The target is a glutaredoxin domain-containing protein from seed plants (Spermatophyta), with the sequence: MGSMFSSPQFSKEQMEAALTKAKQIVSSNPVVVFSKTYCGYCTRVKKLLSQLGATFKVIELDRESDGDEVQAALLEWTKQRTVPNVFIGGEHVGGCDSVLEKHQQGKLLPMLKDAAAIPNNPAKV

The starting nanobody, numbered sequentially along its chain, is: QVQLVESGGGLVQAGGSLRLSCVVSGSDISKYMLGWYRQAPGKQRELVAAIDPYDELDYVDSVKGRFTISKDNAKKTVYLQMNSLKPEDTADYFCNLQSESDGEFAVWGQGTQVTVSS

Folding the sequences together gives this model.
């Protein structure tokens, strides 16, 4: 089983499809948060991104029929098993602590702007 | 194995208070994020409150100022003090323990029903 590095539970075709899907999502969106609906660290990251006025795509892996495959593909691709698994401008940033660290260092907002995730005139709610 | 047992739910009048308890067996709790979640009929399960290993707190906006999460590491217990209860707080409440390092590690309790009458 498996030409993929770590998951004998999924066929080669399943792993290749999941990886292609994950890469397409990441390349098509300024910010992607791979998440689970019950994850407290995921909620913390989403709240921060919202507070900064960022546009971001959320993939709730526990709501996707192929969520386990996508998470396995993300592990092979990024070496990160955990959620939240965050990409900005197509680049892997990491989990909750990585995003918060970038924010604390004053780097997160510039990264979001460089990825065009911040609109020119942030919407008011 | 890690097990979570909730208690303290029940029927209460609007404006009343309840205190939920969740006893954890089979593990220390100090290195995990602990949370209370709720699910009303026909709705998705939502985070209500969480406390992480560094005592950082998260609350859903609808309960801020009314609910307080706390824990007692020695008793391996996490609490939710619910004050000024409203009918929209009616739900099954679930205790949850999560580890960031595992990505998929989450342990749930069986839940305790809270019903707030108007």
């Amino acid at each position: 089983m498996g030409s993929m590095f770590s998951s004998p539970q999924f066929s080669k075709e399943q792993m290749e499809a999941a990886l292609t899907k994950a890469k397409q999502i990441v390349s098509s969106n300024p910010v992607v948060v791979f998440s689970k609906t019950y994850c407290g660290y995921c909620t913390r990251v989403k709240k921060l991104l919202s507070q900064l006025g960022a546009t971001f795509k959320v993939i709730e892996l526990d709501r996707e029929s192929d969520g386990d495959e996508v998470q396995a593909a993300l592990l092979e691709w990024t070496k990160q098993r955990t959620v939240p698994n965050v990409f900005i401008g197509g680049e892997h940033v990491g989990g909750c602590d990585s995003v918060l660290e970038k924010h604390q260092q004053g780097k997160l907002l510039p990264m979001l702007k460089d990825a065009a995730a911040i609109p020119n005139n942030p919407a008011k709610v | 194995q890690v097990q979570l047992v909730e208690s303290g739910g029940g029927l209460v009048q609007a404006g009343g208070s309840l205190r939920l308890s969740c006893v954890v067996s089979g593990s220390d709790i100090s290195k995990y994020m602990l949370g209370w979640y709720r699910q009303a009929p026909g709705k998705q399960r939502e985070l209500v409150a969480a406390i992480d290993p560094y005592d950082e707190l998260d609350y859903v906006d609808s309960v801020k100022g009314r609910f307080t999460i706390s824990k007692d590491n020695a008793k391996k217990t996490v609490y939710l003090q619910m004050n000024s209860l409203k009918p929209e707080d009616t739900a099954d409440y679930f205790c949850n323990l999560q580890s960031e390092s595992d990505g998929e590690f989450a342990v749930w309790g069986q839940g305790t029903q809270v019903t707030v009458s108007s």

Nothing here is measured: all structures and effects on binding are computed predictions.

The first variant applies Asp58Gln + Glu100Val to the starting design, which serves as the parent. Asp58, in CDR2, forms a salt bridge with target Arg44, while Glu100, in CDR3, rests on target Tyr41 near the like-charged Asp97. The predicted effect on binding is detrimental. The variant has no reliable pose, but losing the salt bridge and the reach of glutamate may outweigh any relief of charge repulsion.

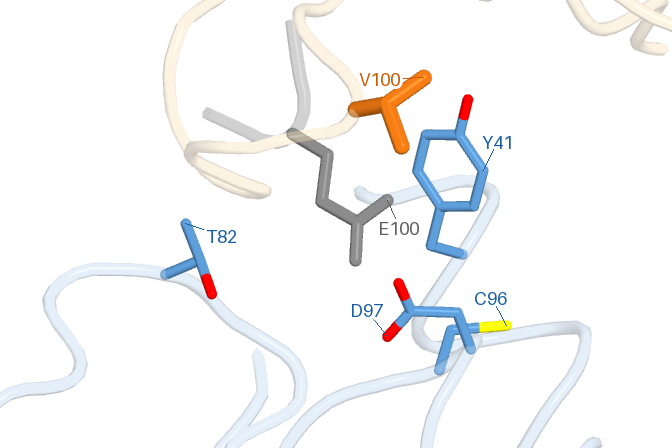
Glu100Val is overlaid on the parent's pose, with the old side chain in gray, the new one in orange, and target Tyr41, Thr82, Cys96 and Asp97 in blue. The close-ups each come from a single predicted structure, whose polar contacts are dashed; the text goes by what most predictions agree on, which may be fewer bonds.

Met33Leu + Gly103Thr changes a CDR1 methionine lying against target Gly40 and Tyr41, and a CDR3 glycine that grazes target Arg81, Thr82 and Val83. Against the target, the pair makes for a worse predicted binder. The new contacts are uncertain. Both edits introduce branching, which may fit poorly where the parent is flexible.

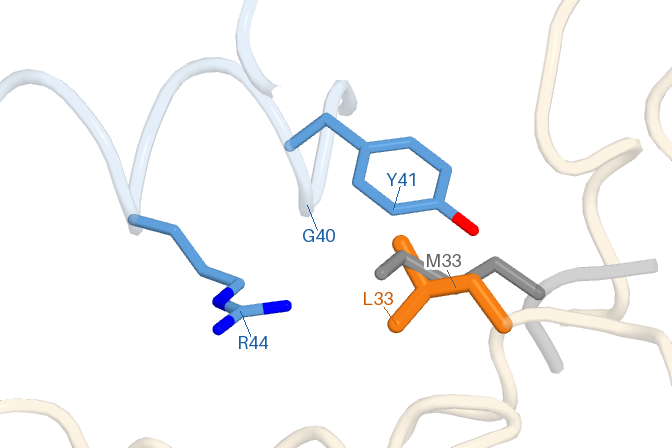
Met33Leu is shown with target Gly40, Tyr41 and Arg44.

Met33Phe + Glu56Thr replaces the same methionine over Gly40 and Tyr41, along with a CDR2 glutamate at the fringe of target Arg44. This variant is expected to bind less avidly than the parent. It cannot be placed with confidence. A rigid ring may follow this surface less well than methionine does, although neither edit at position 33 is tested alone.

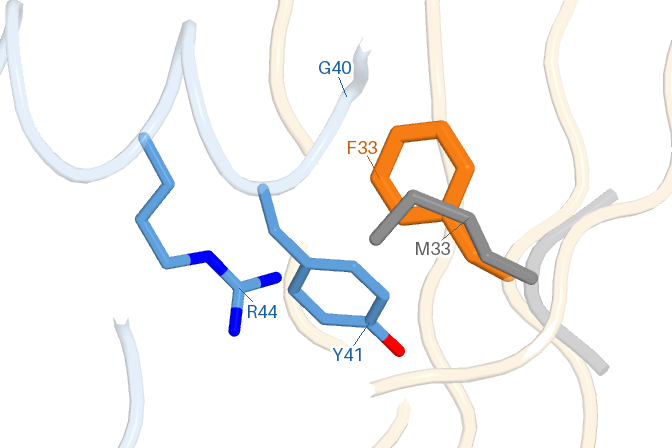
Met33Phe is shown beside target Gly40, Tyr41 and Arg44.

In Asp52Gly + Ala106Leu, the original CDR2 aspartate pairs with target Arg44, and the CDR3 alanine sits against target Tyr38. The modelled effect on binding is unfavorable. No dependable pose emerges. Glycine leaves no side chain to engage Arg44 and leucine may crowd Tyr38, so either could be responsible.

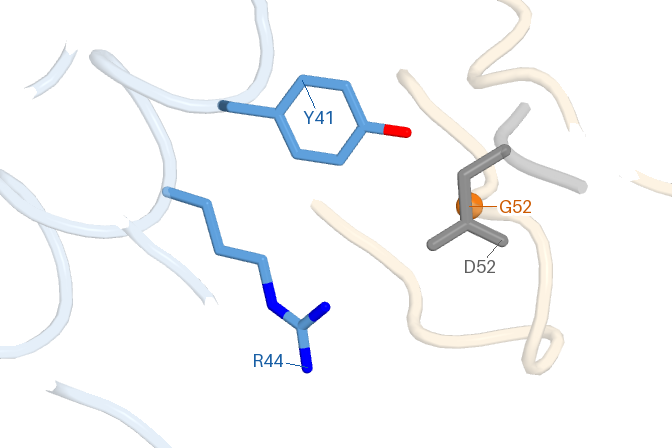
Asp52Gly is shown with target Tyr41 and Arg44.

Ser101Asp + Asp102Arg alters adjacent CDR3 residues: Ser101 brushes target Arg81 and Thr82, and Asp102 forms a salt bridge with Arg81. Together the edits make for a worse binder in the model. The geometry is unresolved, but an arginine facing Arg81 would plausibly turn attraction into repulsion.

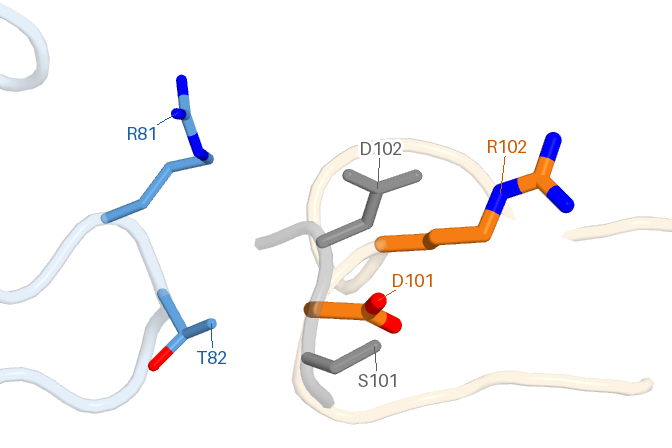
Ser101Asp + Asp102Arg is shown with target Arg81 and Thr82.

Glu100Tyr + Gly103His places rings in CDR3, where Glu100 contacts target Tyr41 and Gly103 skims target Arg81, Thr82 and Val83. The variant is predicted to bind less tightly than the parent. With no trustworthy pose, the cause is open; the loop may lack room for the added bulk, or may need the polar tip of glutamate.

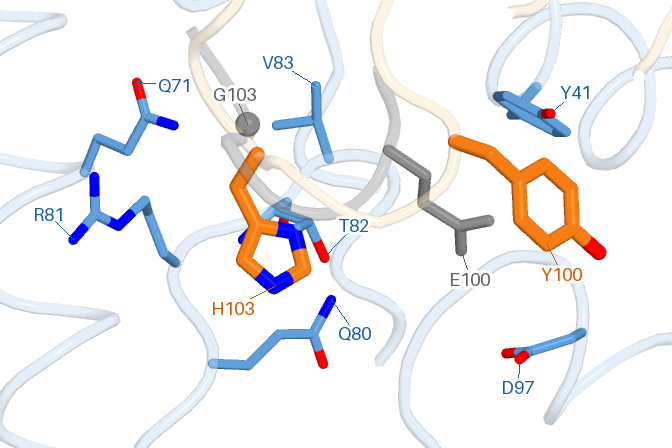
Glu100Tyr + Gly103His is overlaid on the parent's pose, near target Tyr41, Arg81, Thr82, Val83 and Asp97.

Pro53Thr + Tyr59Ser edits CDR2, where Pro53 lightly touches target Tyr41 and the backbone of Tyr59 hydrogen-bonds to target Lys47. The computed effect on binding is detrimental. The variant has no settled placement, and the old contacts offer little explanation, since serine could keep a backbone bond. A change in loop shape is one possibility.

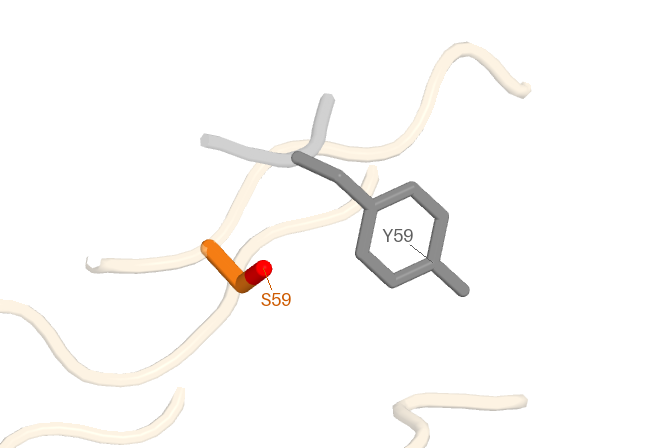
Tyr59Ser is shown with no target residue close enough to be drawn.

Glu56Val + Ala106Asn replaces the CDR2 glutamate that only just reaches target Arg44 and the CDR3 alanine against target Tyr38. These edits make for a better predicted binder, and the variant becomes the parent. Val56 now packs against Arg44, Asn106 keeps the contact with Tyr38, and binder Asp61 gains a salt bridge to target Lys47. Valine may suit the aliphatic stem of the arginine, although the contributions of the two edits cannot be separated.

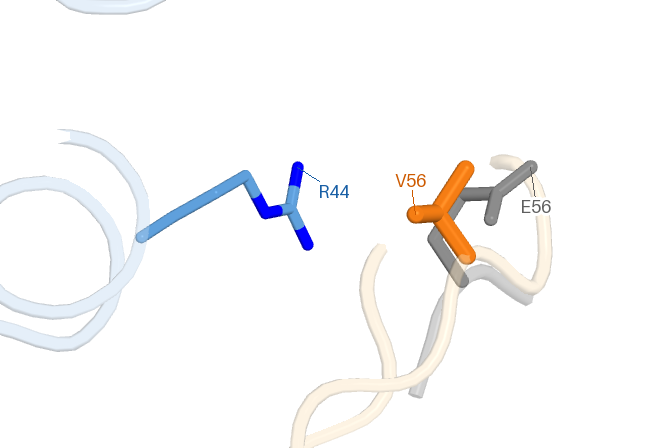
Glu56Val is shown beside target Arg44.

On this parent, Asp52Tyr + Glu104Asp exchanges the CDR2 aspartate paired with target Arg44 and shortens a CDR3 glutamate that here has no stable target contact. The variant is expected to bind more avidly than the parent, and both edits are carried forward. Tyr52 lies against target Gly40, Tyr41 and Arg44 and hydrogen-bonds to the Gly40 backbone, whereas Asp104 only grazes target Lys36 and Arg81.

Nearby contacts also rearrange. The backbone of binder Met33 gains a hydrogen bond to Tyr41, and binder Asp58 moves its salt bridge from Arg44 to target Lys47. That lysine loses both its pairing with binder Asp61 and its proximity to the like-charged binder Lys64. The contacts suggest that tyrosine, which can cover the start of the target helix while bonding to its backbone, more than repays the lost charge pair, but no variant isolates it.

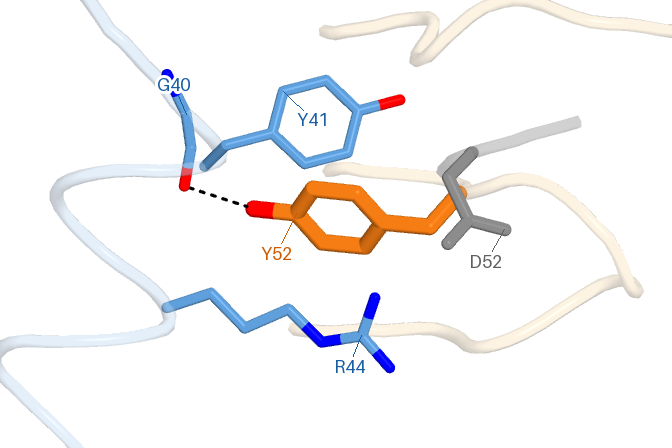
Asp52Tyr is shown with target Gly40, Tyr41 and Arg44.

Tyr52Asp + Glu100Phe restores aspartate where the tyrosine covers target Gly40, Tyr41 and Arg44. It also replaces Glu100, which in this parent contacts target Tyr41 and Asp97 and hydrogen-bonds to the Asp97 backbone. The predicted effect on binding is strongly detrimental. No credible pose is found, perhaps because CDR2 and CDR3 both give up bonds to the target backbone.

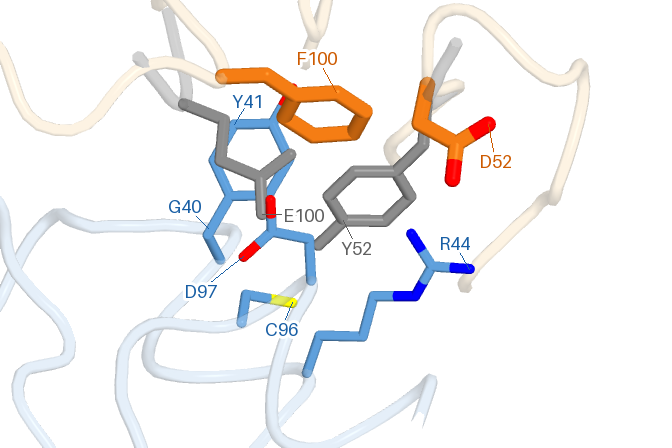
Tyr52Asp + Glu100Phe is overlaid on the parent's pose, with target Gly40, Tyr41, Arg44, Cys96 and Asp97.

Glu100Phe + Asp102Ala makes the same change beside target Tyr41 and Asp97, and trims a CDR3 aspartate that no longer has a persistent target contact. In the model, the pair makes for a much worse binder. Its contacts cannot be assigned, but those of the parent point to Glu100 as the more costly loss.

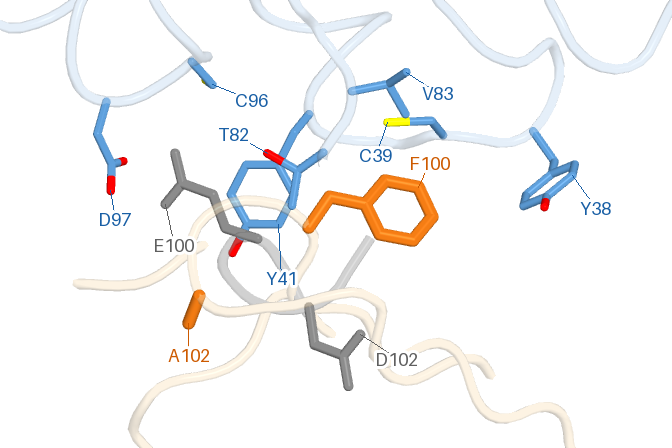
Glu100Phe + Asp102Ala is shown with target residues including Tyr41, Thr82, Val83 and Asp97.

Tyr52Arg + Ser99Tyr replaces the tyrosine bonded to target Gly40 and enlarges a CDR3 serine in slight contact with target Tyr41. This variant is predicted to bind far less avidly than the parent. Its placement is uncertain. Arginine would surrender the aromatic packing and bring positive charge toward target Arg44, while a ring at position 99 might distort the loop.

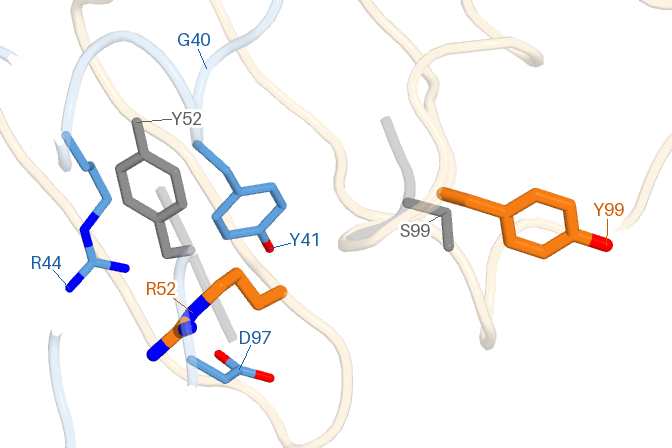
Tyr52Arg + Ser99Tyr is shown with target Gly40, Tyr41, Arg44 and Asp97.

Gln98Asn + Asp104Gln shortens one CDR3 side chain and lengthens another. Gln98 hydrogen-bonds to the backbones of target Tyr38 and Gly40 and rests on Cys39, while Asp104 brushes target Lys36 and Arg81. The computed effect on binding is highly unfavorable. No reliable structure shows why, but asparagine may be too short to reach that backbone. A cost from Gln104 cannot be excluded.

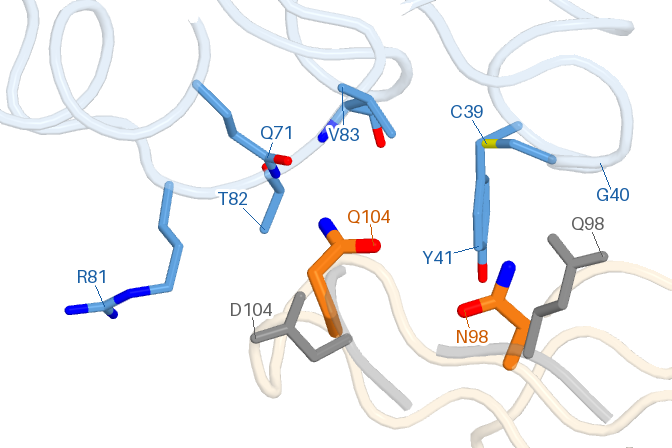
Gln98Asn + Asp104Gln is shown with target residues including Cys39, Gly40, Arg81, Thr82 and Val83.

Glu100Phe alone removes the carboxylate that bonds to the backbone of target Asp97 while lying near its acidic side chain. Against the target, this edit makes for a far worse predicted binder. Phe100 still contacts Tyr41, but the Asp97 contacts disappear, as do the hydrogen bond from binder Met33 to Tyr41 and the packing of binder Val56 against Arg44. A new salt bridge between binder Asp104 and target Lys36 does not compensate. The backbone bond thus appears to be worth more than the nearby like charge costs, a reading consistent with the valine and tyrosine variants, although their parent does not show that bond.

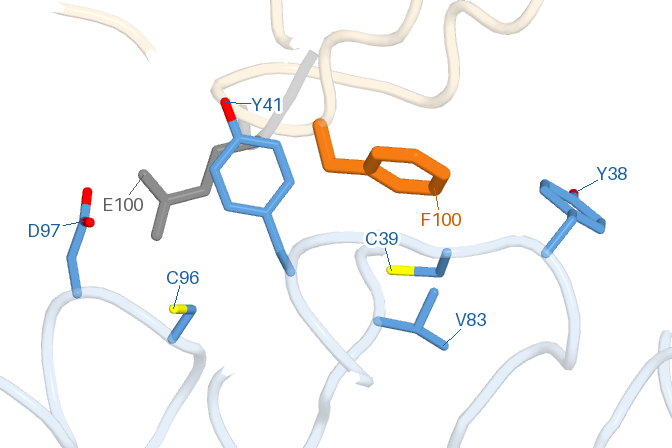
Glu100Phe is shown with target residues including Tyr41, Cys96 and Asp97.

Tyr54Arg changes a CDR2 residue with no consistent target contact. The variant is expected to bind about as well as the parent, which is retained. Arg54 likewise finds no lasting partner, so the position probably lies outside the working interface.

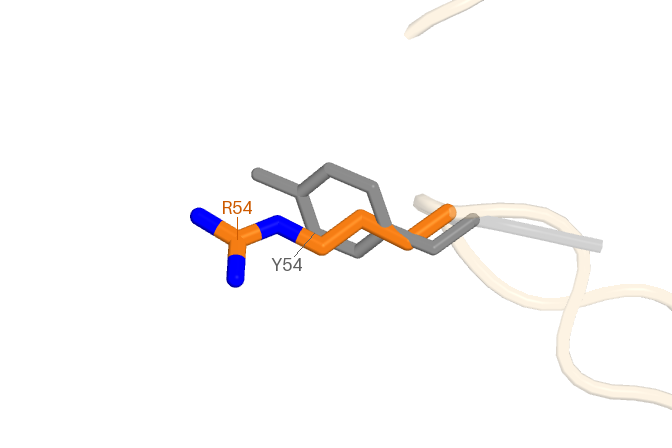
Tyr54Arg is shown with no target residue near enough to appear.

Asp104Asn converts the CDR3 carboxylate at the edge of target Lys36 and Arg81 into an amide of similar size. The predicted effect on binding is favorable, and the edit is kept. Asn104 lies against target Thr82 and Val83 and hydrogen-bonds to the Val83 backbone, while binder Glu100 trades packing against target Asp97 for Gly95. Because an amide can donate a hydrogen bond and is easier to bury than a charge, asparagine probably settles closer to this target loop.

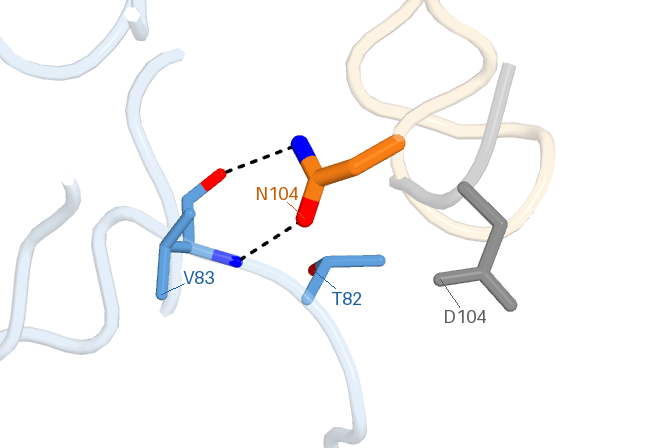
Asp104Asn is shown with target Thr82 and Val83, with the earlier binder overlaid on the new pose.

The best design overall carries Asp52Tyr + Glu56Val + Glu104Asn + Ala106Asn. Its interface is modelled with confidence, and it is predicted to bind far better than the starting nanobody. Its sequence is: QVQLVESGGGLVQAGGSLRLSCVVSGSDISKYMLGWYRQAPGKQRELVAAIYPYDVLDYVDSVKGRFTISKDNAKKTVYLQMNSLKPEDTADYFCNLQSESDGNFNVWGQGTQVTVSS

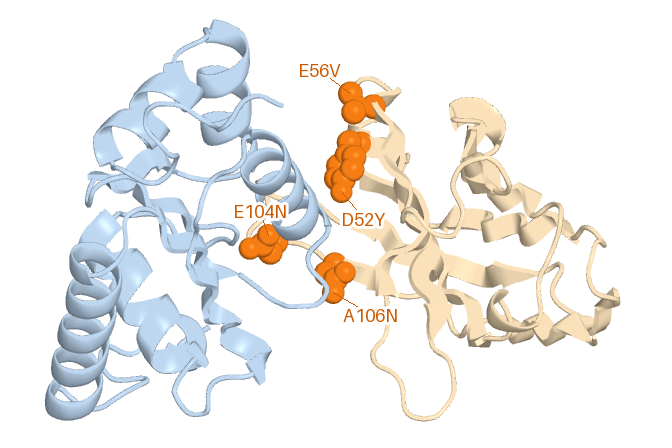
The final complex is shown with the target in pale blue, the binder in pale orange, and side chains that differ from the start as orange spheres.

The predictions favor a binder whose polar CDR3 side chains reach the target's backbone. Single edits give the clearest support to glutamate at position 100, bonded in the final design to target Cys96 and Asp97, and to asparagine over aspartate at position 104, bonded to target Val83. Paired edits suggest glutamine at 98 for target Tyr38 and Gly40, tyrosine at 52 and flexible methionine at 33 over target Gly40 and Tyr41, and compact, nonpolar valine at 56 against target Arg44. Around these, binder Tyr37, Asn106 and Trp108 engage target Tyr38, binder Asp58 and Tyr59 hold target Lys47, and framework Gln44 and Leu47 meet target Arg63 and Thr43, respectively.

The predictions disfavor a hydrophobic or aromatic residue at position 100, even though it would remove a like-charge pairing. With less certainty, since the edits come in pairs, they also argue against shortening Gln98, placing glycine or arginine at 52, replacing Met33 with leucine or phenylalanine, adding bulk at 99 or 103, and directing a positive charge at target Arg81.